# Shaping an antibody against HybF

The starting design is an antibody Fv aimed at HybF, a hydrogenase nickel incorporation protein from unclassified Actinomycetota.

Target: MHEIGITQGIIDRAREAAVQNGAERITEVHIVITPVADFTEDALQMFFTMLTEDDDLFRGAVLHADHRPVAATCQECGDEFSVEAPGPTCPKCGSFNVRLDPEAPMVQLTDVIIDEG

Starting design: VH: EVQLLESGGGLVQPGGSLRLSCAASGFTFRRHAMSWVRQAPGKGLEWVSTILSDGGLTYDAESVKGRFTISRDNSKNTLYLQMNSLRAEDTAVYYCAKKRLDFDLYPDDLDEYPWGQGTLVTVSS VL: QSALTQPRSVSGSPGQSVTISCTGTRSDVGRLNVVSWYQQHPGKAPKVIIYDDSNRPSGVPDRFSGSKSGNTASLTISGLQAEDEADYYCSALVRSKQLFGGGTKVTVL

The two are predicted to dock like this:
């Protein structure tokens, strides 16, 4: 499942940031998830727990996800709008032929909260 | 058309250095993790190194750690492998490969996993 | 330490099915580690034929199928054709590092 790989990448990036800042513990990992994602927050939460359960750096760490909208354009009428959930329809004409911002990520690491001791 | 083209292979003495390049086209290079995989003559595939899409993290096989450095230049759509302290057992065809399971933070719109044609590195006296 | 174990060779007649096993440890091939399969014809670069245990990339015939159970992944080639004669490698992604099997030569009789 590519969710496992995505979650491992978040963990690896958080570890690198924490190590560069001399951390003994990571207490919080903050991510953004967008409607472009083909997975749920629940899947990331489950894999985060499984992949960190034996890792002292992440002992007790909490994964915080913020769900952020993305820009979209209706391919039928050209209206531009913001999408907050998967499977959007155009608010102007009702078309489901909608293009999400091609530069929007599925998920992004935004912050790592550490405890130096 | 998706293409990966390796270059920089050649004959080198033990202890020498080479830098491999891989020119990528036909996909959004900056969004994908990339790997080097090698194949010694008559042998199987051996993973060498992986670099994530933003270049921030790398992973190396134990056999090359400390000697080889993977890098990328997303502005030039190019992947690199700097090989130092070369040994006879490093003799192989080196392939550049696009990864799917690579911790990308973006959707992979291409259902293609290209490998280059390979470039031969021979380490011999 | 652990290489993924594949048979050195398998063979079948045209139209038959062959199955290639890929066995690792629980930490190599278990639920948390996705498996891919590669086909390599002589003198050519490898080509991905299965990713994420059982998915086929575009252009790969549906006679290629992948599965995984316990510590063993399997590639099945049904309706065997002459062009399927090649070397086949399995691979697992283990904690961001890649393992390859030793390869299996498929011979079409």
């Amino acid at each position: 499942m590519h969710e496992i790989g995505i979650t491992q990448g978040i963990i690896d990036r958080a570890r690198e940031a924490a190590v560069q800042n001399g951390a003994e513990r990571i207490t919080e990992v903050h991510i953004v998830i967008t409607p472009v994602a083909d997975f749920t927050e629940d899947a990331l939460q489950m894999f985060f727990t499984m992949l960190t359960e034996d890792d002292d750096l992440f002992r007790g760490a909490v994964l915080h996800a913020d769900h952020r909208p993305v820009a979209a354009t209706c391919q039928e009428c050209g209206d531009e709008f913001s999408v907050e959930a998967p499977g959007p329809t155009c608010p102007k004409c009702g078309s489901f032929n909608v293009r999400l911002d091609p530069e929007a990520p599925m998920v992004q690491l935004t912050d790592v909260i550490i405890d130096e001791g | 058309e998706v293409q990966l083209l390796e270059s920089g292979g050649g004959l080198v003495q033990p202890g020498g250095s080479l830098r491999l390049s891989c020119a990528a086209s036909g996909f959004t290079f900056r969004r994908h993790a990339m790997s080097w995989v090698r194949q010694a003559p008559g042998k199987g595939l051996e993973w060498v190194s992986t670099i994530l899409s933003d270049g921030g993290l790398t992973y190396d096989a134990e056999s090359v750690k400390g000697r080889f450095t993977i890098s990328r230049d997303n502005s030039k759509n190019t992947l690199y492998l700097q090989m130092n302290s070369l040994r006879a057992e490093d003799t192989a065809v080196y392939y550049c490969a696009k990864k799917r399971l690579d911790f990308d933070l973006y959707p992979d719109d291409l259902d293609e996993y290209p490998w280059g044609q390979g470039t031969l590195v021979t380490v011999s006296s | 330490q652990s290489a993924l174990t594949q048979p050195r060779s398998v063979s079948g007649s045209p139209g038959q099915s062959v199955t290639i096993s890929c066995t690792g440890t629980r930490s190599d091939v278990g639920r948390l580690n996705v498996v891919s399969w590669y086909q390599q014809h002589p003198g050519k670069a490898p080509k991905v034929i299965i990713y994420d245990d059982s998915n086929r990339p575009s252009g790969v015939p549906d006679r290629f199928s992948g599965s995984k159970s316990g510590n063993t992944a399997s590639l099945t080639i049904s309706g065997l054709q002459a062009e399927d004669e090649a070397d086949y490698y399995c691979s697992a992604l283990v904690r961001s590092k890649q393992l390859f099997g030793g390869g299996t030569k498929v011979t079409v009789l």

All structures here are modelled, and the binding effects are predicted from them rather than measured. Numbering runs sequentially along each chain.

The heavy-chain CDR-H2 sits against the target helix carrying D12, R13 and E16, while CDR-H3 follows target residues A104 to V107. The light-chain CDR-L1 covers a hydrophobic patch of target M1, F47 and M50. Each round mutates the reference, the best design so far, and is compared with it.

## 1. What do heavy-chain L57->F + Y59->F + L101->R do?

L57 lies against target D12, R13 and E16, Y59 hydrogen-bonds to D12, and L101 has no lasting contact. Predicted binding is reduced, and the reference stays. The model cannot place this variant reliably. Losing the tyrosine hydroxyl may matter, though the mutations cannot be separated.

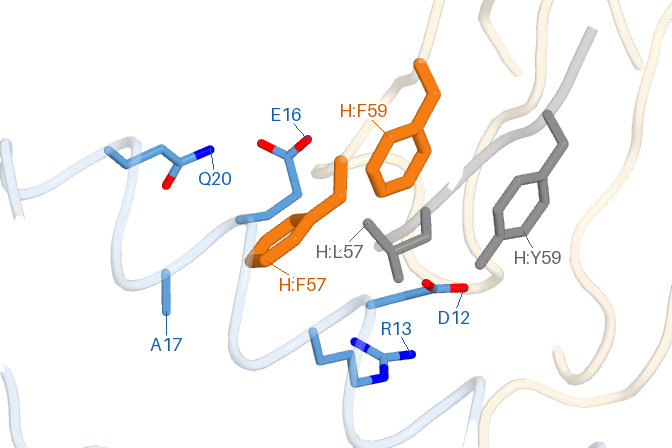
Heavy-chain L57->F + Y59->F near target D12, R13 and E16, with old side chains gray, new ones orange and target residues blue. These views use one predicted model apiece and draw its polar contacts as dashes; the text follows the consensus of the predictions, so the two can differ.

## 2. How about heavy-chain R30->S + L57->K with light-chain V34->L + S96->A?

R30 forms a salt bridge with target E103, and L57 rests on the helix. V34 touches target M1, and S96 hydrogen-bonds to target D12. The result is a large predicted loss, so none is kept. The binding mode becomes uncertain, perhaps because two polar links disappear together.

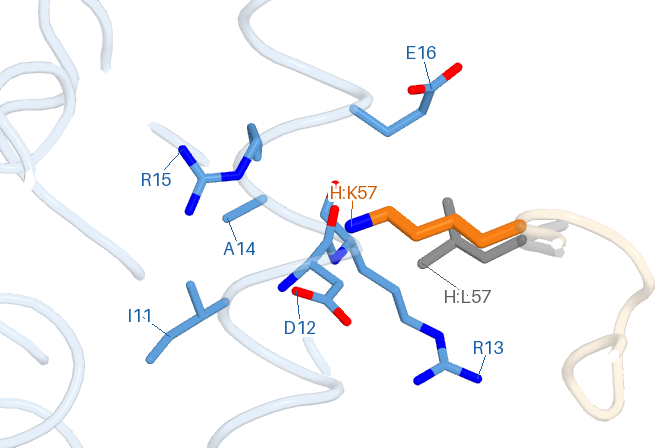
Heavy-chain L57->K, overlaid on the reference pose near target D12, R13 and E16.

## 3. What happens with heavy-chain D54->N?

D54 pairs with target R13 in a salt bridge. The variant is predicted to bind much worse and is dropped. It has no dependable placement. Asparagine is nearly the same size but neutral, so the negative charge is probably what counts.

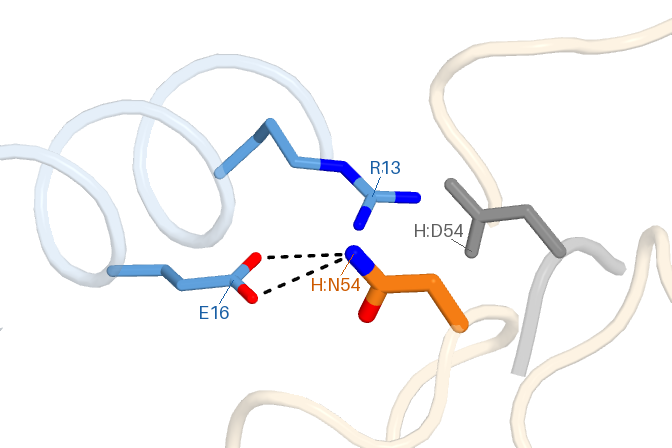
Heavy-chain D54->N beside target R13 and E16.

## 4. What follows from light-chain R31->Y?

R31 only grazes target I4. Predicted affinity is higher, and this becomes the reference. Y31 lies against target M1, F47 and M50. An aromatic ring probably suits these methionines and phenylalanine better than a charged group that prefers water.

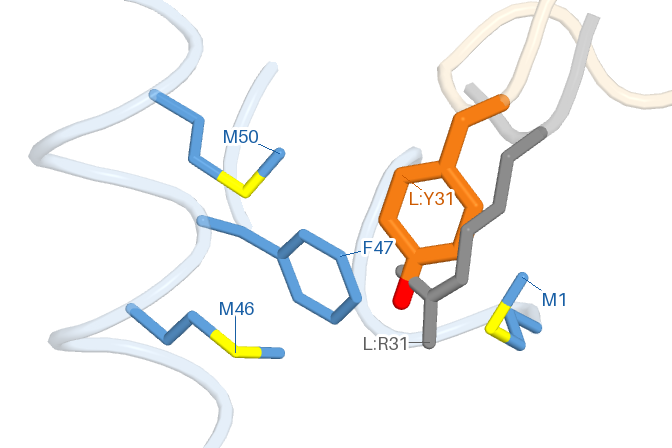
Light-chain R31->Y among target M1, M46, F47 and M50.

## 5. What about heavy-chain D54->P + L105->F + Y106->S with light-chain D52->S?

D54 holds target R13, L105 bonds backbone to backbone with target M106, and Y106 covers target A104 and P105. D52 brushes target M1 and H2. By the model, this variant is far less likely to bind, and it is set aside. No trustworthy arrangement emerges. Removing the D54 charge could be enough, judging by round 3.

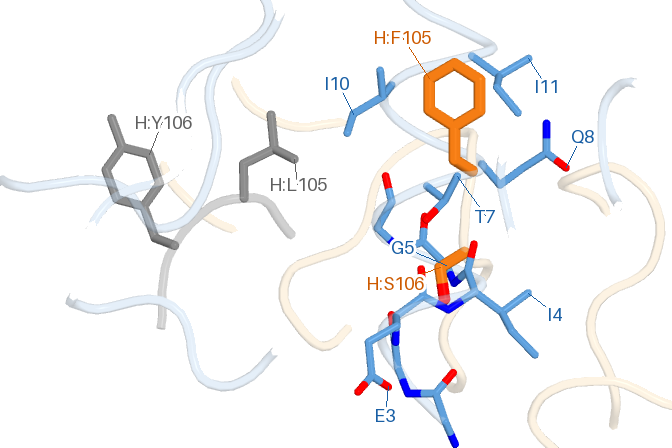
Heavy-chain L105->F + Y106->S, overlaid on the reference pose near target H2, I6 and I10.

## 6. How do heavy-chain R100->H + D102->Q with light-chain S96->Y fare?

R100 skims target H2, D102 shares a backbone hydrogen bond with target I6, and S96 bonds to target D12. Predicted binding is sharply reduced, leaving the reference in place. The fit is unresolved. Tyrosine may be too long to replace serine here, but any of the three could be responsible.

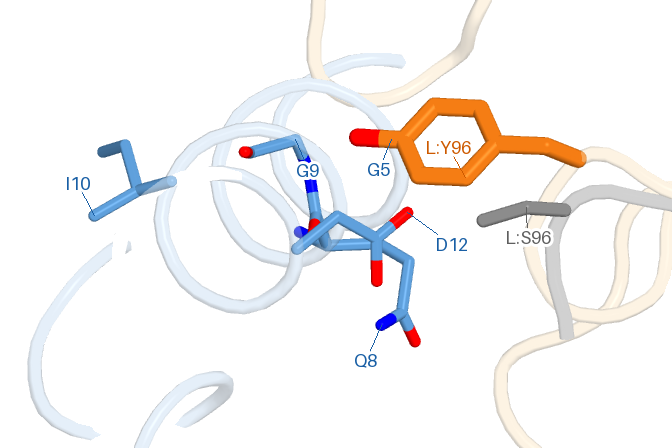
Light-chain S96->Y, overlaid on the reference pose near target Q8, G9 and D12.

## 7. And heavy-chain D102->P + L105->T with light-chain Y31->R + S96->D?

D102 and L105 make backbone bonds to target I6 and M106, respectively. Y31 covers the hydrophobic patch, and S96 bonds to target D12. Predicted affinity is much lower, and the set is discarded. The model finds no convincing complex. Plausibly, undoing round 4 hurts, proline constrains the loop, and the new aspartate repels target D12.

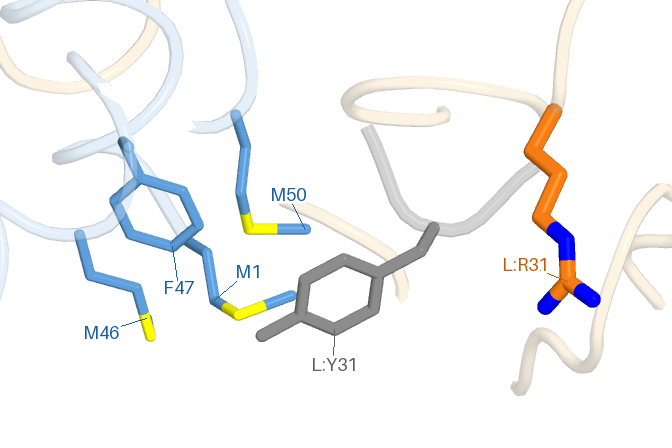
Light-chain Y31->R, overlaid on the reference pose near target M1, F47 and M50.

## 8. What does light-chain S96->I do by itself?

The serine's partner is again target D12. A large predicted loss follows, so serine stays. The variant's position is uncertain. Isoleucine adds bulk and cannot hydrogen-bond through its side chain, which suggests that this spot favors a small polar residue.

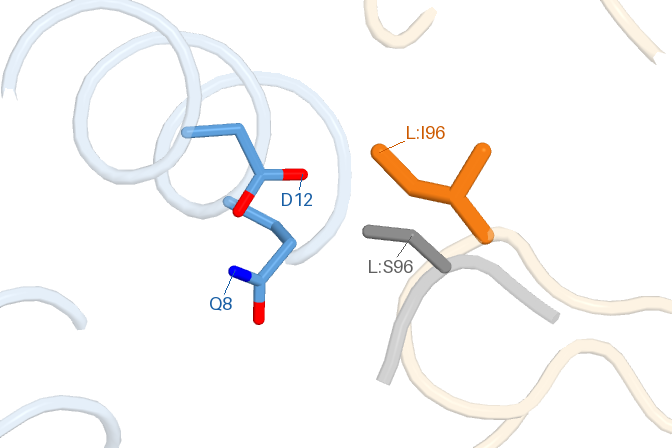
Light-chain S96->I beside target Q8 and D12.

## 9. What is the effect of light-chain L32->Y?

L32 nestles among target I4, F47, M50 and L51. The tyrosine variant is predicted to bind far worse and is not kept. It cannot be docked with confidence. Unlike the neighboring position, this one already fits closely and may have no room for a ring and hydroxyl.

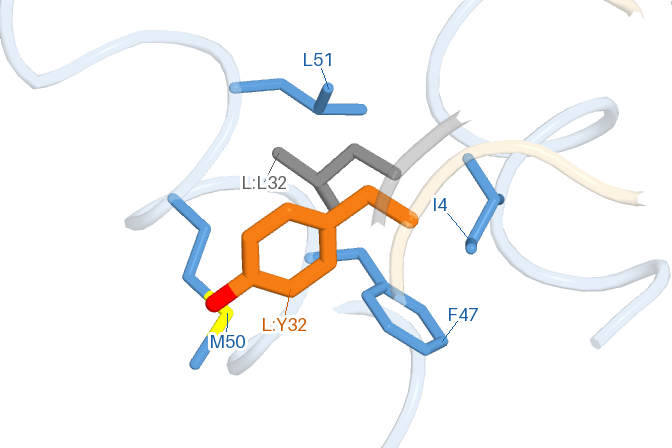
Light-chain L32->Y among target I4, F47, M50 and L51.

## 10. Where do heavy-chain L52->Q + Y106->W with light-chain V34->L lead?

L52 and V34 make only faint contact, with target R13 and M1 respectively. Y106 lies over target A104 and P105. Predicted binding is improved, and all three enter the reference.

W106 covers the same pair, L34 reaches target I4, and Q52 brushes target G9, D12 and R13. Larger nonpolar surfaces may help, but no single mutation can be credited. V34->L also appeared in round 2, so the other mutations there probably caused that loss.

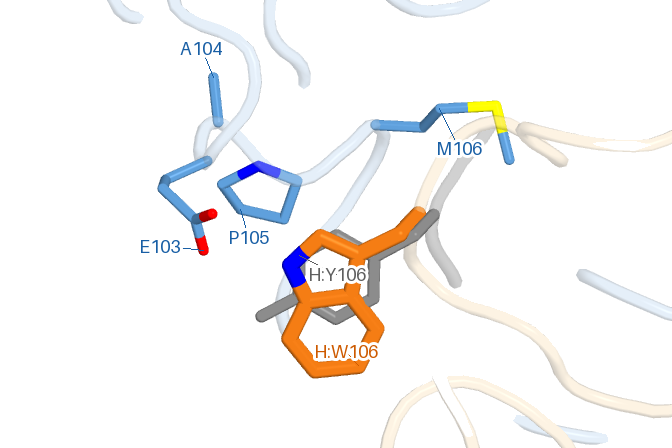
Heavy-chain Y106->W beside target E103, A104, P105 and M106.

## 11. What comes of heavy-chain R100->G + W106->L with light-chain S96->T?

R100 grazes target H2, W106 covers target A104 and P105, and S96 bonds to target D12. Predicted affinity is lower, so the reference stands.

The antibody shifts. G100 has no steady partner, L106 meets target H2, and T96 only skims target Q8 and D12. Heavy-chain D102 and F103 gain contacts, but heavy-chain R31 loses its salt bridge to target E103, and L105 its backbone bonds. The ring at 106 may help hold the loop in register.

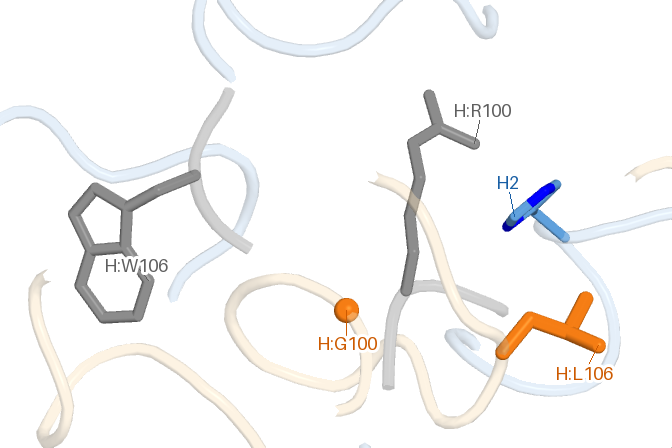
Heavy-chain W106->L + R100->G near target H2, with the old binder overlaid on the new pose.

## 12. How do heavy-chain R30->W + G56->K + F103->R turn out?

R30 pairs with target E103, G56 has no regular contact, and the F103 backbone hydrogen-bonds to target R13. The model makes binding much less likely, and nothing carries forward. No reliable structure results. Two new positive charges near target R13 could be repelled.

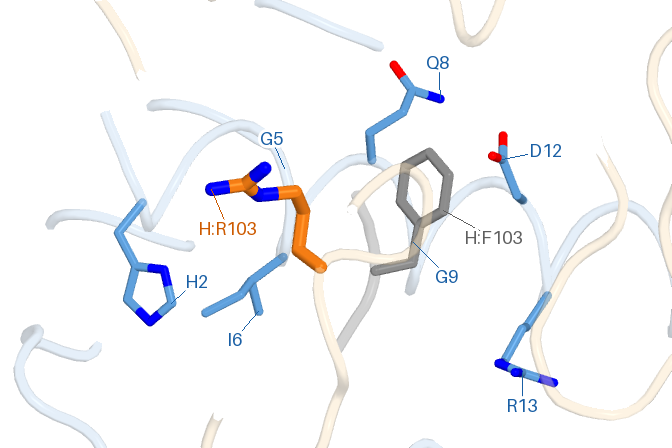
Heavy-chain F103->R near target I6, G9, D12 and R13.

## 13. What about heavy-chain G56->S + L57->V + L101->F + L105->I?

G56 lacks a steady partner, L57 touches target D12 and E16, and L101 grazes target G5. L105 contacts target R13 and V107 and makes backbone bonds to M106 and V107. The four bring a predicted gain and join the reference.

S56 hydrogen-bonds to target R13, and V57 spans target D12, R13 and E16. F101 lies against target H2, G5 and I6, while I105 keeps the backbone bonds and presses on target I6, M106 and V107. Heavy-chain Q52 gains a bond to the target G9 backbone. These additions seem to outweigh the loss of heavy-chain R30's salt bridge and light-chain L34's contact with target I4, though individual shares are unknown.

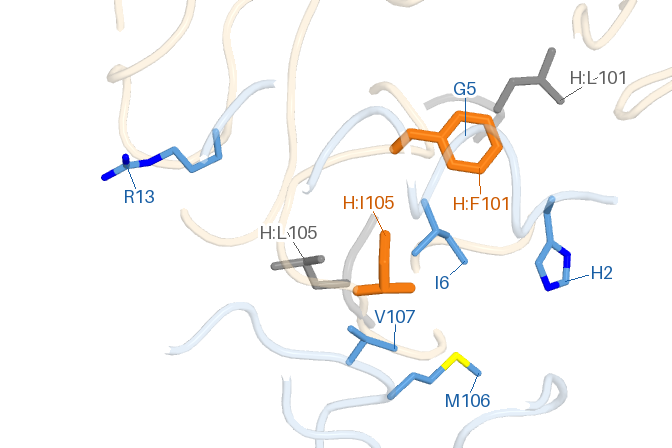
Heavy-chain L105->I + L101->F near target H2, G5, I6, M106 and V107.

## 14. What happens with heavy-chain R31->Y + S56->N and light-chain R95->Y?

R31 forms a salt bridge with target E103, S56 bonds to target R13, and R95 brushes target Q8. Predicted binding is greatly reduced, and the reference is retained. The model settles on no clear placement. With heavy-chain R30 already disengaged, removing the remaining bridge to target E103 may be costly.

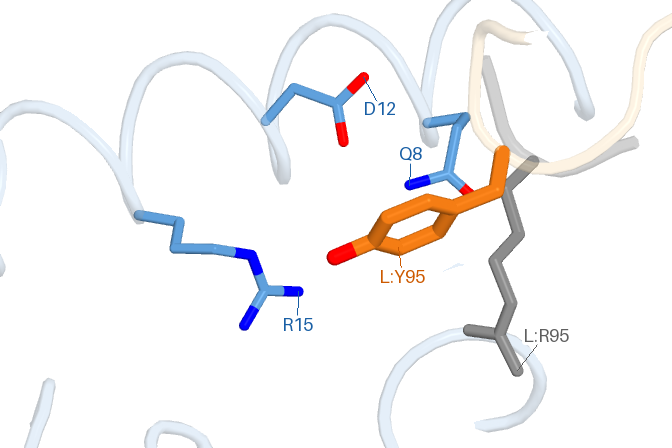
Light-chain R95->Y, overlaid on the reference pose near target Q8, D12 and R15.

## 15. What do heavy-chain V57->F + L110->I with light-chain L32->I + R95->I do?

V57 rests on target D12, R13 and E16, and L110 on target H2 and M106. L32 sits in the hydrophobic patch, and R95 skims target Q8. This variant is predicted to bind much worse and is rejected.

The antibody moves: F57 meets target Q20, I110 touches target H2 and I6, I95 grazes target R15, and I32 loses steady contact. Heavy-chain R30 regains target E103, but heavy-chain Q52, D54 and S56 lose their polar links to the helix. As in round 1, a ring at 57 may be too bulky.

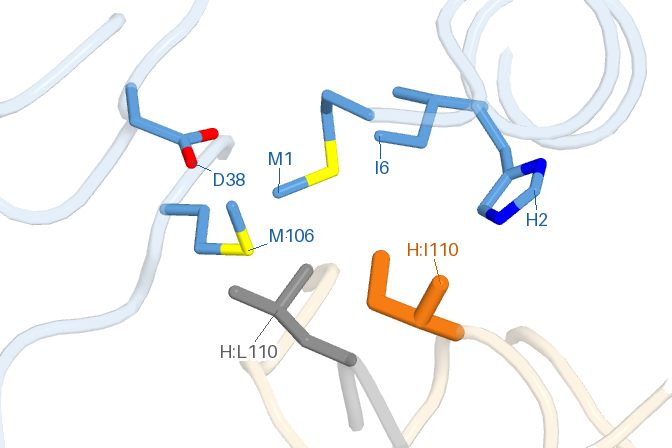
Heavy-chain L110->I near target H2, I6 and M106.

## What does this target want from a binder?

The best design is the round 13 reference, which includes the mutations from rounds 4 and 10. It is predicted to bind far better than the start, with a confidently modelled interface.

Final design: VH: EVQLLESGGGLVQPGGSLRLSCAASGFTFRRHAMSWVRQAPGKGLEWVSTIQSDGSVTYDAESVKGRFTISRDNSKNTLYLQMNSLRAEDTAVYYCAKKRFDFDIWPDDLDEYPWGQGTLVTVSS VL: QSALTQPRSVSGSPGQSVTISCTGTRSDVGYLNLVSWYQQHPGKAPKVIIYDDSNRPSGVPDRFSGSKSGNTASLTISGLQAEDEADYYCSALVRSKQLFGGGTKVTVL

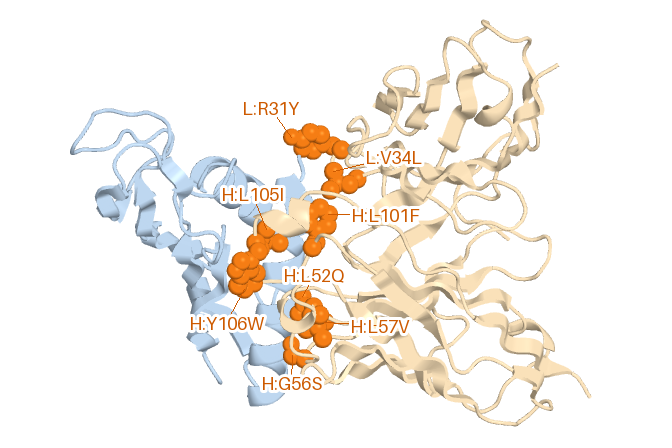
The final complex, with the target pale blue, the binder pale orange and side chains that differ from the start as orange spheres.

At target D12 and R13, the predictions favor a negative charge at heavy-chain 54 and a small hydrogen-bonding residue at light-chain 96. Heavy-chain Q52, S56, Y59 and a compact V57 complete this face, and heavy-chain R31 pairs with target E103.

On the hydrophobic patch, they favor tyrosine at light-chain 31 and leucine at 32. In the heavy chain, the favored design has F101 against the target's first helix, W106 over target P105, and I105 making backbone bonds to target M106 and V107.

The clearest things to avoid are neutralizing heavy-chain D54, replacing light-chain S96 with a bulky nonpolar residue, and putting tyrosine at light-chain 32. Grouped mutations also argue, less firmly, against a ring at heavy-chain 57 and added positive charge near target R13.